A nanobody against a DUF4258 domain-containing protein from Entotheonella

A tryptophan sits on a strand near the N-terminus of the target, a DUF4258 domain-containing protein from Entotheonella, with acidic residues on either side. The site also takes in part of a helix and two further strands joined by a short loop.

Target sequence: MERGMLDYDFIWDEEPGGNVDHIAEHDLTPEDVIYAFHHVERYTTSRSSGLPALIGETPEGDLMFVAYTEIDVTTVYVRTAYRI

Starting nanobody: QVQLQESGGGLVQAGGSLRLSCAAAGRTSGVELMGWFRQAPGKEREFVGTMRLSDDSTYYADSVKGRFIISRDNAKNTVYLQMNSLKPEDTAVYYCAAIKPLPVPNQKSIYWGQGTQVTVSS

Predicted structure:
């Protein structure tokens, strides 16, 4: 069973202008985004940036789009996230 | 608390080479990756490459693969970025990062250096 993608570690930059602030503009927290990584509907690619992306569930059952950079095989930097 | 100091930036002609250094000091316990990001004027900070300190494996952004090489000095807690075949689009402030990847957001996971300017003239 290939669930290795569910074992990502994350980088959350709490400095002003970091990715925590960026997703907070969309009323999302790191915990919300991590939840979506564990509840993936599908993997895709961001059309605007070319980055890897996914569509997953929020804790409330809505759908979330997440674009991220893989900084090594087990670690991601979340670039943006928003509800769709 | 990790403290990082980058050095080695400067002005270089296109096609040239430059080596950046990042010296780590303070509490490095728990740091699993060290790496480099860069930020060009008017753009967001972008990933360049990382090294996993346990086995020296490296991972690079596509835009720099084959041109940039990360290495380290075992004796000095120093990581290097060798930049070859430089292009004007490599012009940016380069930031060293010390990274403690986490499955949950329960502590600080990234420490930044102050940055060093690299300018590649055509």
């Amino acid at each position: 069973m290939e669930r290795g993608m569910l074992d990502y570690d994350f980088i959350w930059d709490e400095e002003p202008g970091g990715n925590v602030d960026h997703i907070a503009e969309h009323d999302l927290t790191p915990e919300d985004v991590i939840y979506a990584f564990h509840h993936v509907e599908r993997y895709t690619t961001s059309r605007s940036s070319g980055l890897p992306a996914l569509i997953g569930e929020t804790p409330e059952g809505d759908l979330m789009f997440v674009a991220y950079t893989e900084i090594d095989v087990t670690t991601v930097y979340v670039r943006t996230a928003y509800r769709i | 608390q990790v403290q990082l100091q980058e050095s080695g930036g400067g002005l270089v002609q296109a096609g040239g080479s430059l080596r950046l250094s990042c010296a780590a000091a303070g509490r490095t316990s728990g740091v699993e990756l060290m790496g480099w990001f860069r930020q060009a004027p008017g753009k967001e900070r972008e990933f360049v490459g990382t090294m996993r300190l346990s086995d020296d494996s490296t991972y690079y952004a596509d835009s720099v693969k084959g041109r940039f090489i990360i290495s380290r000095d075992n004796a000095k807690n120093t990581v290097y970025l060798q930049m070859n075949s430089l292009k004007p689009e490599d012009t940016a402030v380069y930031y060293c990062a010390a990274i403690k990847p986490l499955p949950v957001p329960n502590q600080k996971s990234i420490y930044w250096g102050q940055g060093t300017q690299v300018t590649v003239s055509s």

Structures and changes in binding are all computed here, and none is measured. Numbering is sequential along each chain and follows no antibody scheme. Each trial mutates the template, the best design so far, and is compared with it.

Trial 1. Y59F removes the hydroxyl from CDR2 Tyr59, which lies against target Glu70, Ile71, Asp72 and Val73. The modelled interaction is essentially unchanged, and the template stays. Phenylalanine covers the same residues, suggesting that the ring matters more than the hydroxyl.

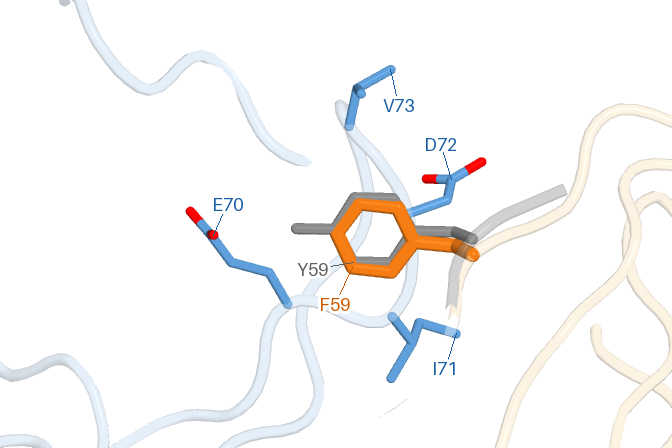
Y59F beside target Glu70, Ile71, Asp72 and Val73, with the old side chain gray, the new one orange and the target blue. Dashes in these pictures mark polar contacts in a single prediction; only those that persist from model to model count as bonds in the text.

Trial 2. I99L and I110R change two CDR3 isoleucines. Both rest on target Ile11, and Ile110 also meets Asp13. The design falls far behind in the prediction and is dropped. No reliable binding arrangement emerges, so new contacts cannot be read. Disturbing the hydrophobic cover of Ile11 is a plausible cause, through either mutation or both.

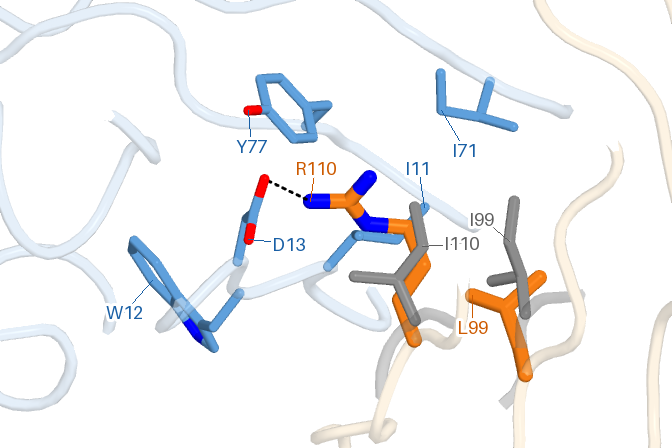
I110R and I99L with target Ile11, Trp12, Asp13, Ile71 and Tyr77.

Trial 3. Y59L replaces the ring lying along target Glu70 to Val73, and I99Q puts an amide where isoleucine meets target Ile11. The pair is predicted to be very damaging and is not kept. Leu59 reaches only Ile71 and Asp72, while Gln99 still touches Ile11. The nanobody shifts, its Pro101 leaving the target as its Asn106 and Gln107 form hydrogen bonds. These apparently cannot offset a smaller side chain at 59, a more polar one at 99, or both.

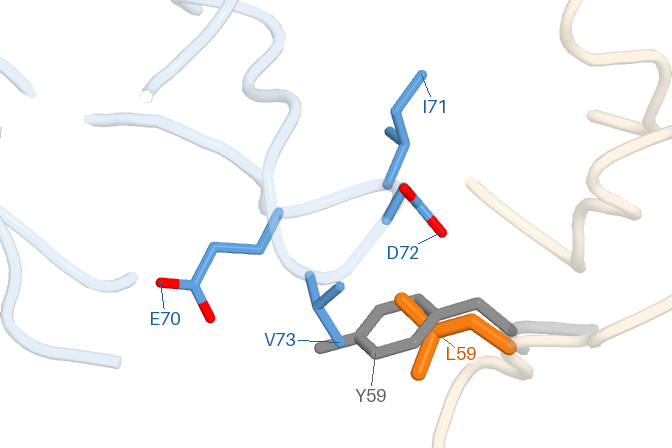
Y59L with target Glu70, Ile71, Asp72 and Val73.

Trial 4. I110M lengthens the CDR3 side chain that contacts target Ile11 and Asp13. The modelled interaction gets weaker, so isoleucine stays. Methionine keeps both partners and reaches target Tyr77, but binder Pro105 loses target Trp12. A compact, branched residue may seat the loop better than a flexible one.

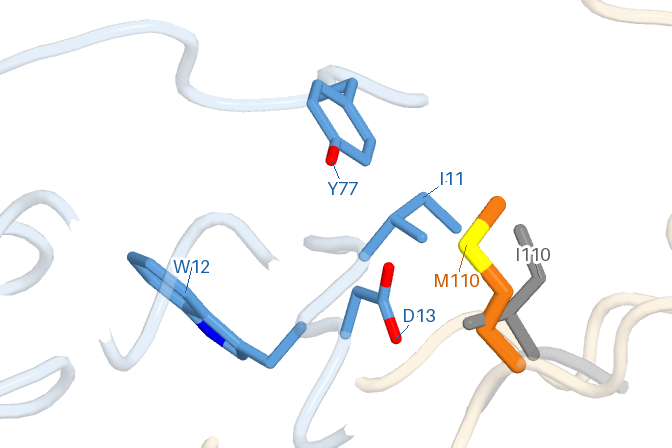
I110M with target Ile11, Trp12, Asp13 and Tyr77.

Trial 5. T50A trims CDR2 Thr50, which presses against target Ile71 and hydrogen-bonds to its backbone. This variant is predicted to bind more weakly and is set aside. Alanine has no hydroxyl and only grazes Ile71, so the cost probably reflects both the missing bond and the looser fit.

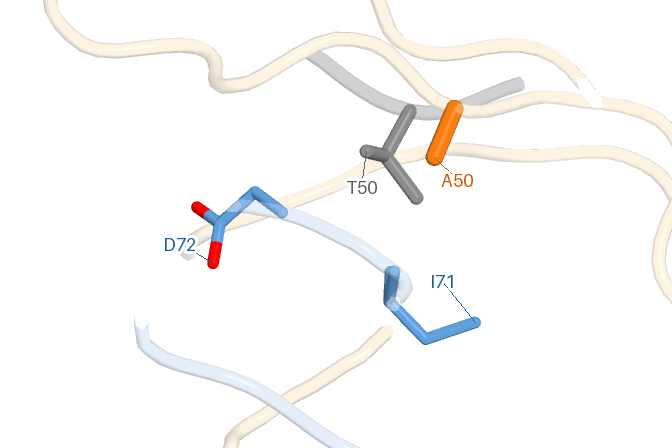
T50A near target Ile71 and Asp72.

Trial 6. L33H alters CDR1 Leu33, which touches target Asp72 and Thr75, while Y59L again replaces the ring along target Glu70 to Val73. The modelled interface deteriorates sharply, and neither mutation is kept. His33 meets Ile71 and hydrogen-bonds to Asp72, but Leu59 retains only Ile71, and binder Thr50 loses its bond to the target backbone. Together the mutations seem to loosen the hold on this strand.

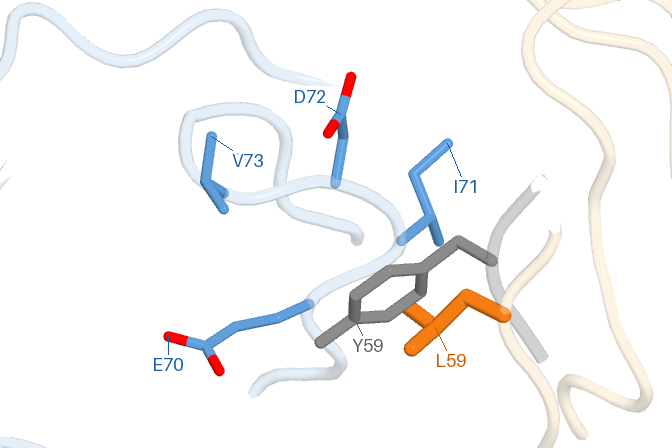
Y59L with target Glu70, Ile71, Asp72 and Val73.

Trial 7. L33Y places a large aromatic residue where CDR1 leucine meets target Asp72 and Thr75. It comes out behind in the prediction, and leucine remains. Tyrosine hydrogen-bonds to both residues and also touches target Ile71, so the contacts do not explain the loss. Burying polar groups may cost more than the new bonds return.

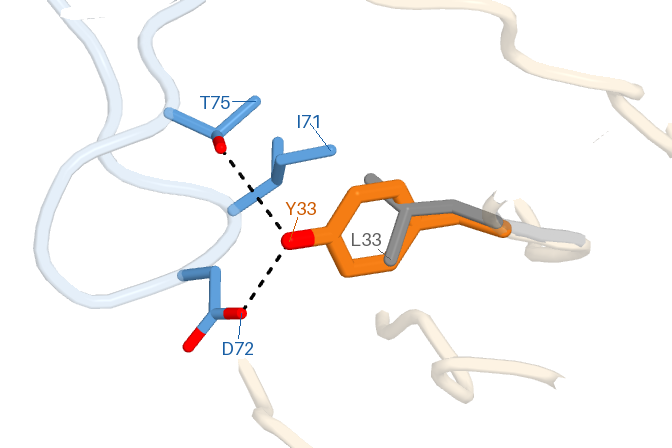
L33Y with target Ile71, Asp72 and Thr75.

Trial 8. T50A, at the threonine bonded to target Ile71, is combined with L102I in CDR3, where the backbone of Leu102 pairs with that of target Phe10. Predicted binding is much weaker, and the template stands. Ile102 keeps the pairing, but Ala50 scarcely reaches Ile71, and binder Leu33 and Tyr59 lose target Thr75 and Glu70, respectively. The drop exceeds that for T50A alone, so branching at 102 may add a cost in this setting.

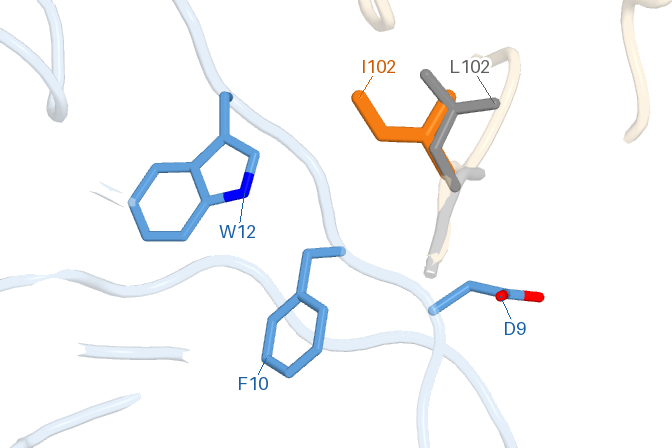
L102I with target Asp9, Phe10 and Trp12.

Trial 9. R52L removes the CDR2 arginine that forms a salt bridge with target Asp72, and P101K replaces the CDR3 proline lying on target Asp9 and Thr75. The modelled interaction gets stronger, and this becomes the template. Neither new side chain holds a lasting contact with the target. Instead the nanobody shifts: its Asn106 takes over from Leu102 in pairing with the backbone of target Phe10 and also bonds to Asp9, while its Glu32 escapes the like charge of Asp9. Removing proline may free CDR3 to settle differently, though the two mutations are not separated.

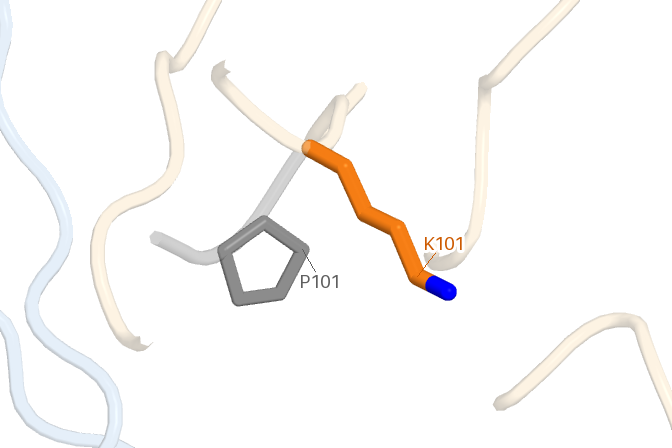
P101K, with the old binder laid onto the new pose and no target residue close enough to be drawn.

Trial 10. T50G removes the CDR2 side chain that still touches target Ile71 and bonds to its backbone. The mutation is predicted to be severely damaging and is discarded. Glycine makes no persistent contact, and binder Tyr59 also loses Ile71. Together with the alanine result, this suggests that threonine anchors this part of the interface.

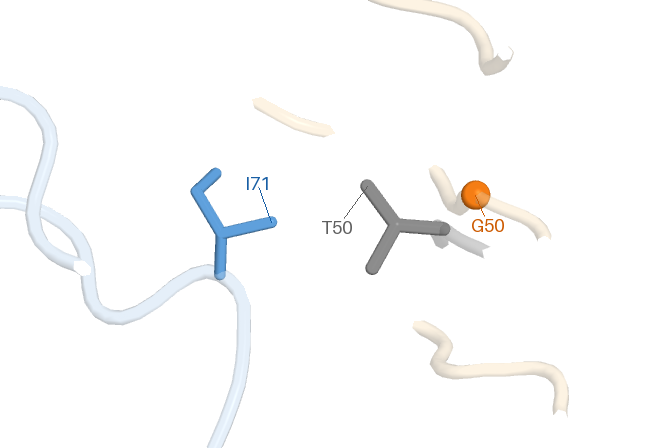
T50G beside target Ile71.

Trial 11. Y59H puts a smaller ring along target Glu70 to Val73, and L102R changes a CDR3 leucine that now only brushes target Glu14. The pair is predicted to be tolerated, without displacing the template. His59 bonds to the Glu70 backbone and contacts Ile71 and Asp72. In a shifted pose, binder Arg102 and Lys101 form salt bridges with target Asp9 and Asp72, respectively. These gains may be cancelled as binder Thr50 loses its packing against Ile71 and Asn106 its bond to Asp9.

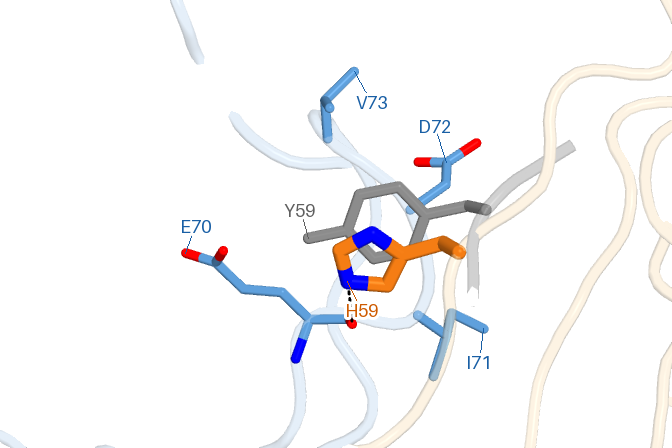
Y59H with target Glu70, Ile71, Asp72 and Val73.

Trial 12. Q107Y replaces a CDR3 glutamine that hydrogen-bonds to target Trp12 and lies against it and the helix residue Ile34. The prediction hardly moves, and glutamine stays. Tyrosine contacts target Trp12, Glu14 and Pro30 and bonds to Glu14, while binder Asn106 trades target Asp9 for Asp7 and the Tyr8 backbone. This looks like an even exchange.

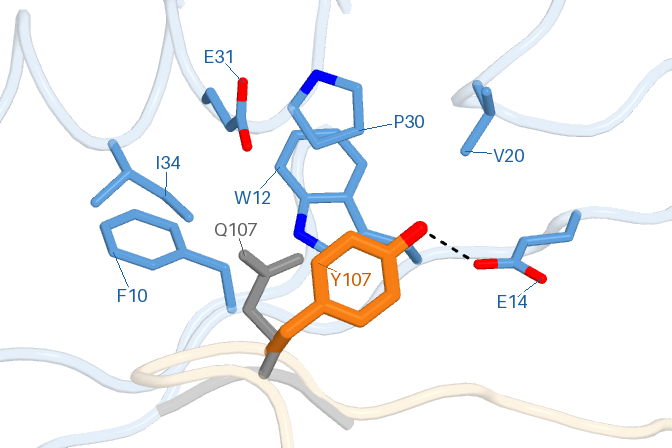
Q107Y among target Phe10, Trp12, Glu14, Val20, Pro30, Glu31 and Ile34.

Trial 13. N106V and I110Y both fall in CDR3. Asn106 bonds to target Asp9 and the Phe10 backbone, while Ile110 touches target Ile11, Asp13 and Tyr77 and pairs with the Trp12 backbone. The design comes out far behind in the prediction and is dropped. Its placement on the target is too uncertain to interpret. Losing the amide at 106 or crowding position 110 could each disrupt the strand pairing.

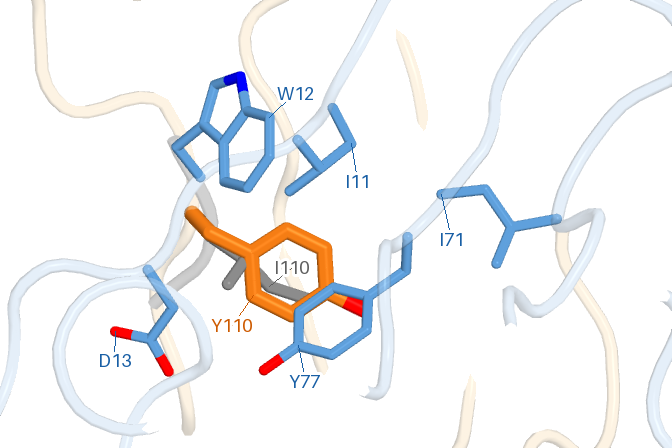
I110Y with target Ile11, Trp12, Asp13, Ile71 and Tyr77.

Trial 14. L52R restores arginine at a CDR2 position where leucine has no stable partner, and S109L enlarges a CDR3 serine that just skims target Ile11 and Trp12. The design is predicted to bind more tightly and becomes the template. Arg52 regains its salt bridge with target Asp72, Leu109 lies against target Trp12 and Glu14, and binder Lys108 now touches Ile11. Charge pairing and hydrophobic cover for the tryptophan could both contribute.

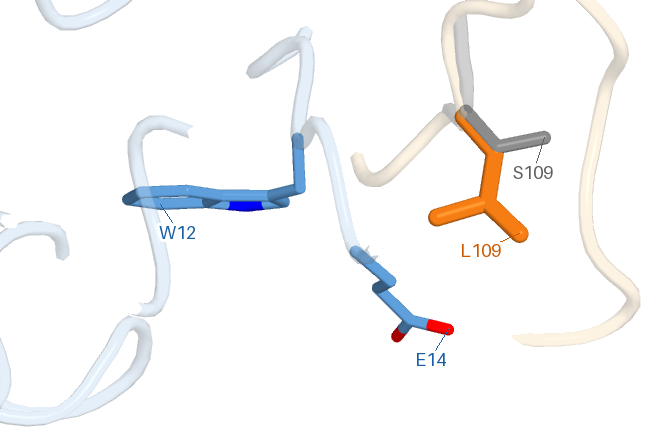
S109L against target Trp12 and Glu14.

Trial 15. R52H changes the CDR2 arginine paired with target Asp72. Modelled binding stays about level, and arginine is retained. Histidine touches Asp72 and hydrogen-bonds to it, although binder Tyr59 loses target Val73. A full positive charge therefore seems unnecessary here.

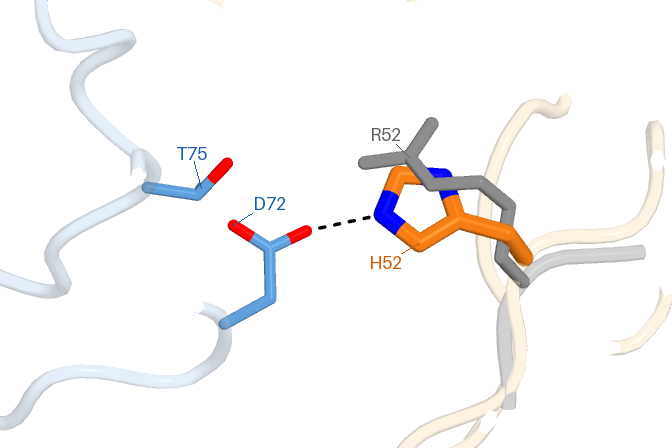
R52H with target Asp72 and Thr75.

Trial 16. K108E reverses the charge of a CDR3 lysine that forms a salt bridge with target Asp9, touches Ile11 and pairs with the backbone of Phe10 and Trp12. L109R replaces the leucine on target Trp12 and Glu14. Together they are predicted to be neutral, and the template is unchanged. Glu108 sits near the like charge of Asp9 but preserves the backbone pairing, while Arg109 gives up Trp12 and forms a salt bridge with Glu14. The effects may offset each other, or the backbone may matter more than either charge.

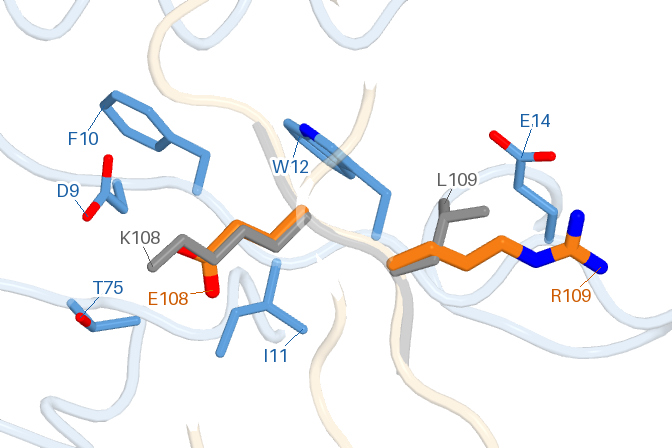
K108E and L109R with target Asp9, Phe10, Ile11, Trp12, Glu14 and Thr75.

Trial 17. K108M puts an uncharged side chain in place of the same CDR3 lysine, the partner of target Asp9 and Ile11. The modelled interface improves, giving a new template. Methionine keeps the backbone pairing and still lies on Asp9, without the salt bridge or the Ile11 contact. Elsewhere binder Arg52 gains a bond to target Thr75, and binder Glu44 loses its salt bridge with target Arg79. The contacts do not clearly explain the gain, though methionine may be less costly to shield from water.

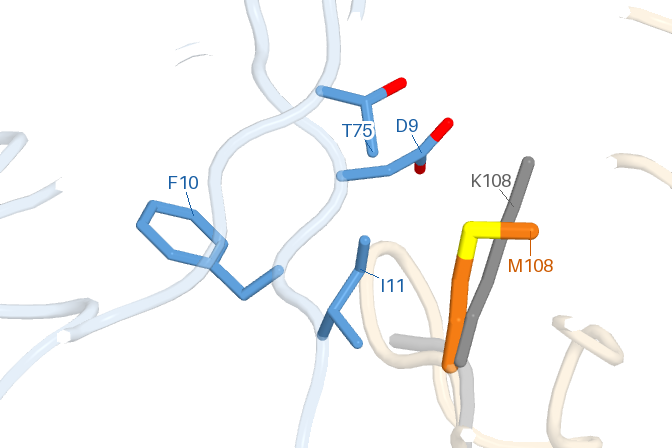
K108M with target Asp9, Phe10, Ile11 and Thr75.

Trial 18. Y59Q replaces the CDR2 ring along target Glu70 to Val73, and I110F enlarges the CDR3 residue on target Ile11, Asp13 and Tyr77. The modelled interaction gets much weaker, and both are rejected. Phe110 keeps isoleucine's partners, whereas Gln59 touches only Ile71. The lost ring is the more visible cause, but a poor fit at 110 may contribute, since methionine there is unfavorable on its own.

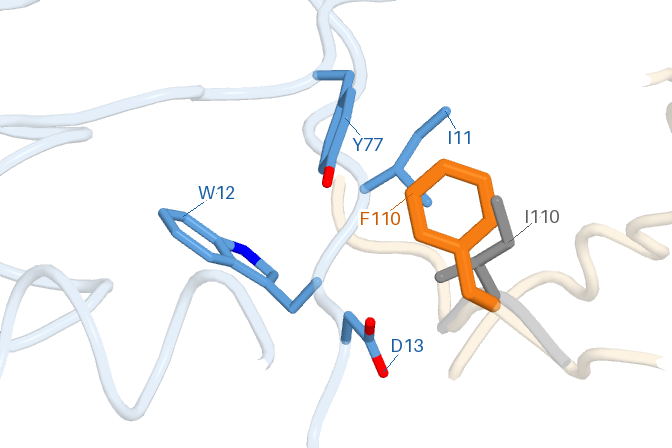
I110F with target Ile11, Trp12, Asp13 and Tyr77.

The best design is the template from trial 17, carrying P101K, K108M and S109L. It comes out far ahead of the starting nanobody in the prediction, and its interface is modelled with confidence.

Final nanobody: QVQLQESGGGLVQAGGSLRLSCAAAGRTSGVELMGWFRQAPGKEREFVGTMRLSDDSTYYADSVKGRFIISRDNAKNTVYLQMNSLKPEDTAVYYCAAIKKLPVPNQMLIYWGQGTQVTVSS

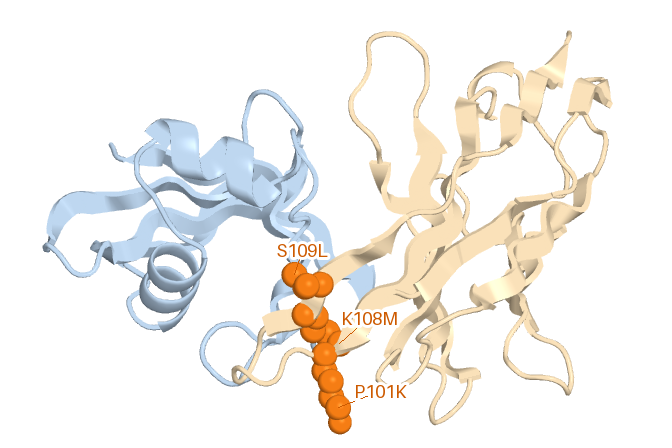
The whole final complex, with the target pale blue, the binder pale orange and side chains that differ from the start as orange spheres.

The predictions favor a binder that holds two parts of this target. Along the target strand from Asp9 to Trp12, CDR3 pairs backbone to backbone through positions 106, 108 and 110. Asn106 adds hydrogen bonds to target Asp7 and Asp9, and uncharged methionine is preferred to lysine at 108. Binder Gln107 and Leu109 flank target Trp12, with tyrosine tolerated at 107. Binder Ile99 and Ile110 cover target Ile11, and framework Trp112 bonds to target Asp13. This arrangement arises after Pro101 is replaced in a double mutation.

Around target Ile71, the predictions favor threonine at binder position 50 and an aromatic ring at 59, with framework Phe47 alongside. Arginine or histidine at 52 can engage target Asp72.

They disfavor shrinking Thr50, placing tyrosine at 33 and exchanging Ile110 for longer or bulkier residues. Every design with a nonaromatic residue at 59, or a change at 99 or 106, also falls far behind, though each carries a second mutation. Despite the acidic site, extra salt bridges bring no dependable predicted gain, and close packing and backbone hydrogen bonds appear to be the better guides.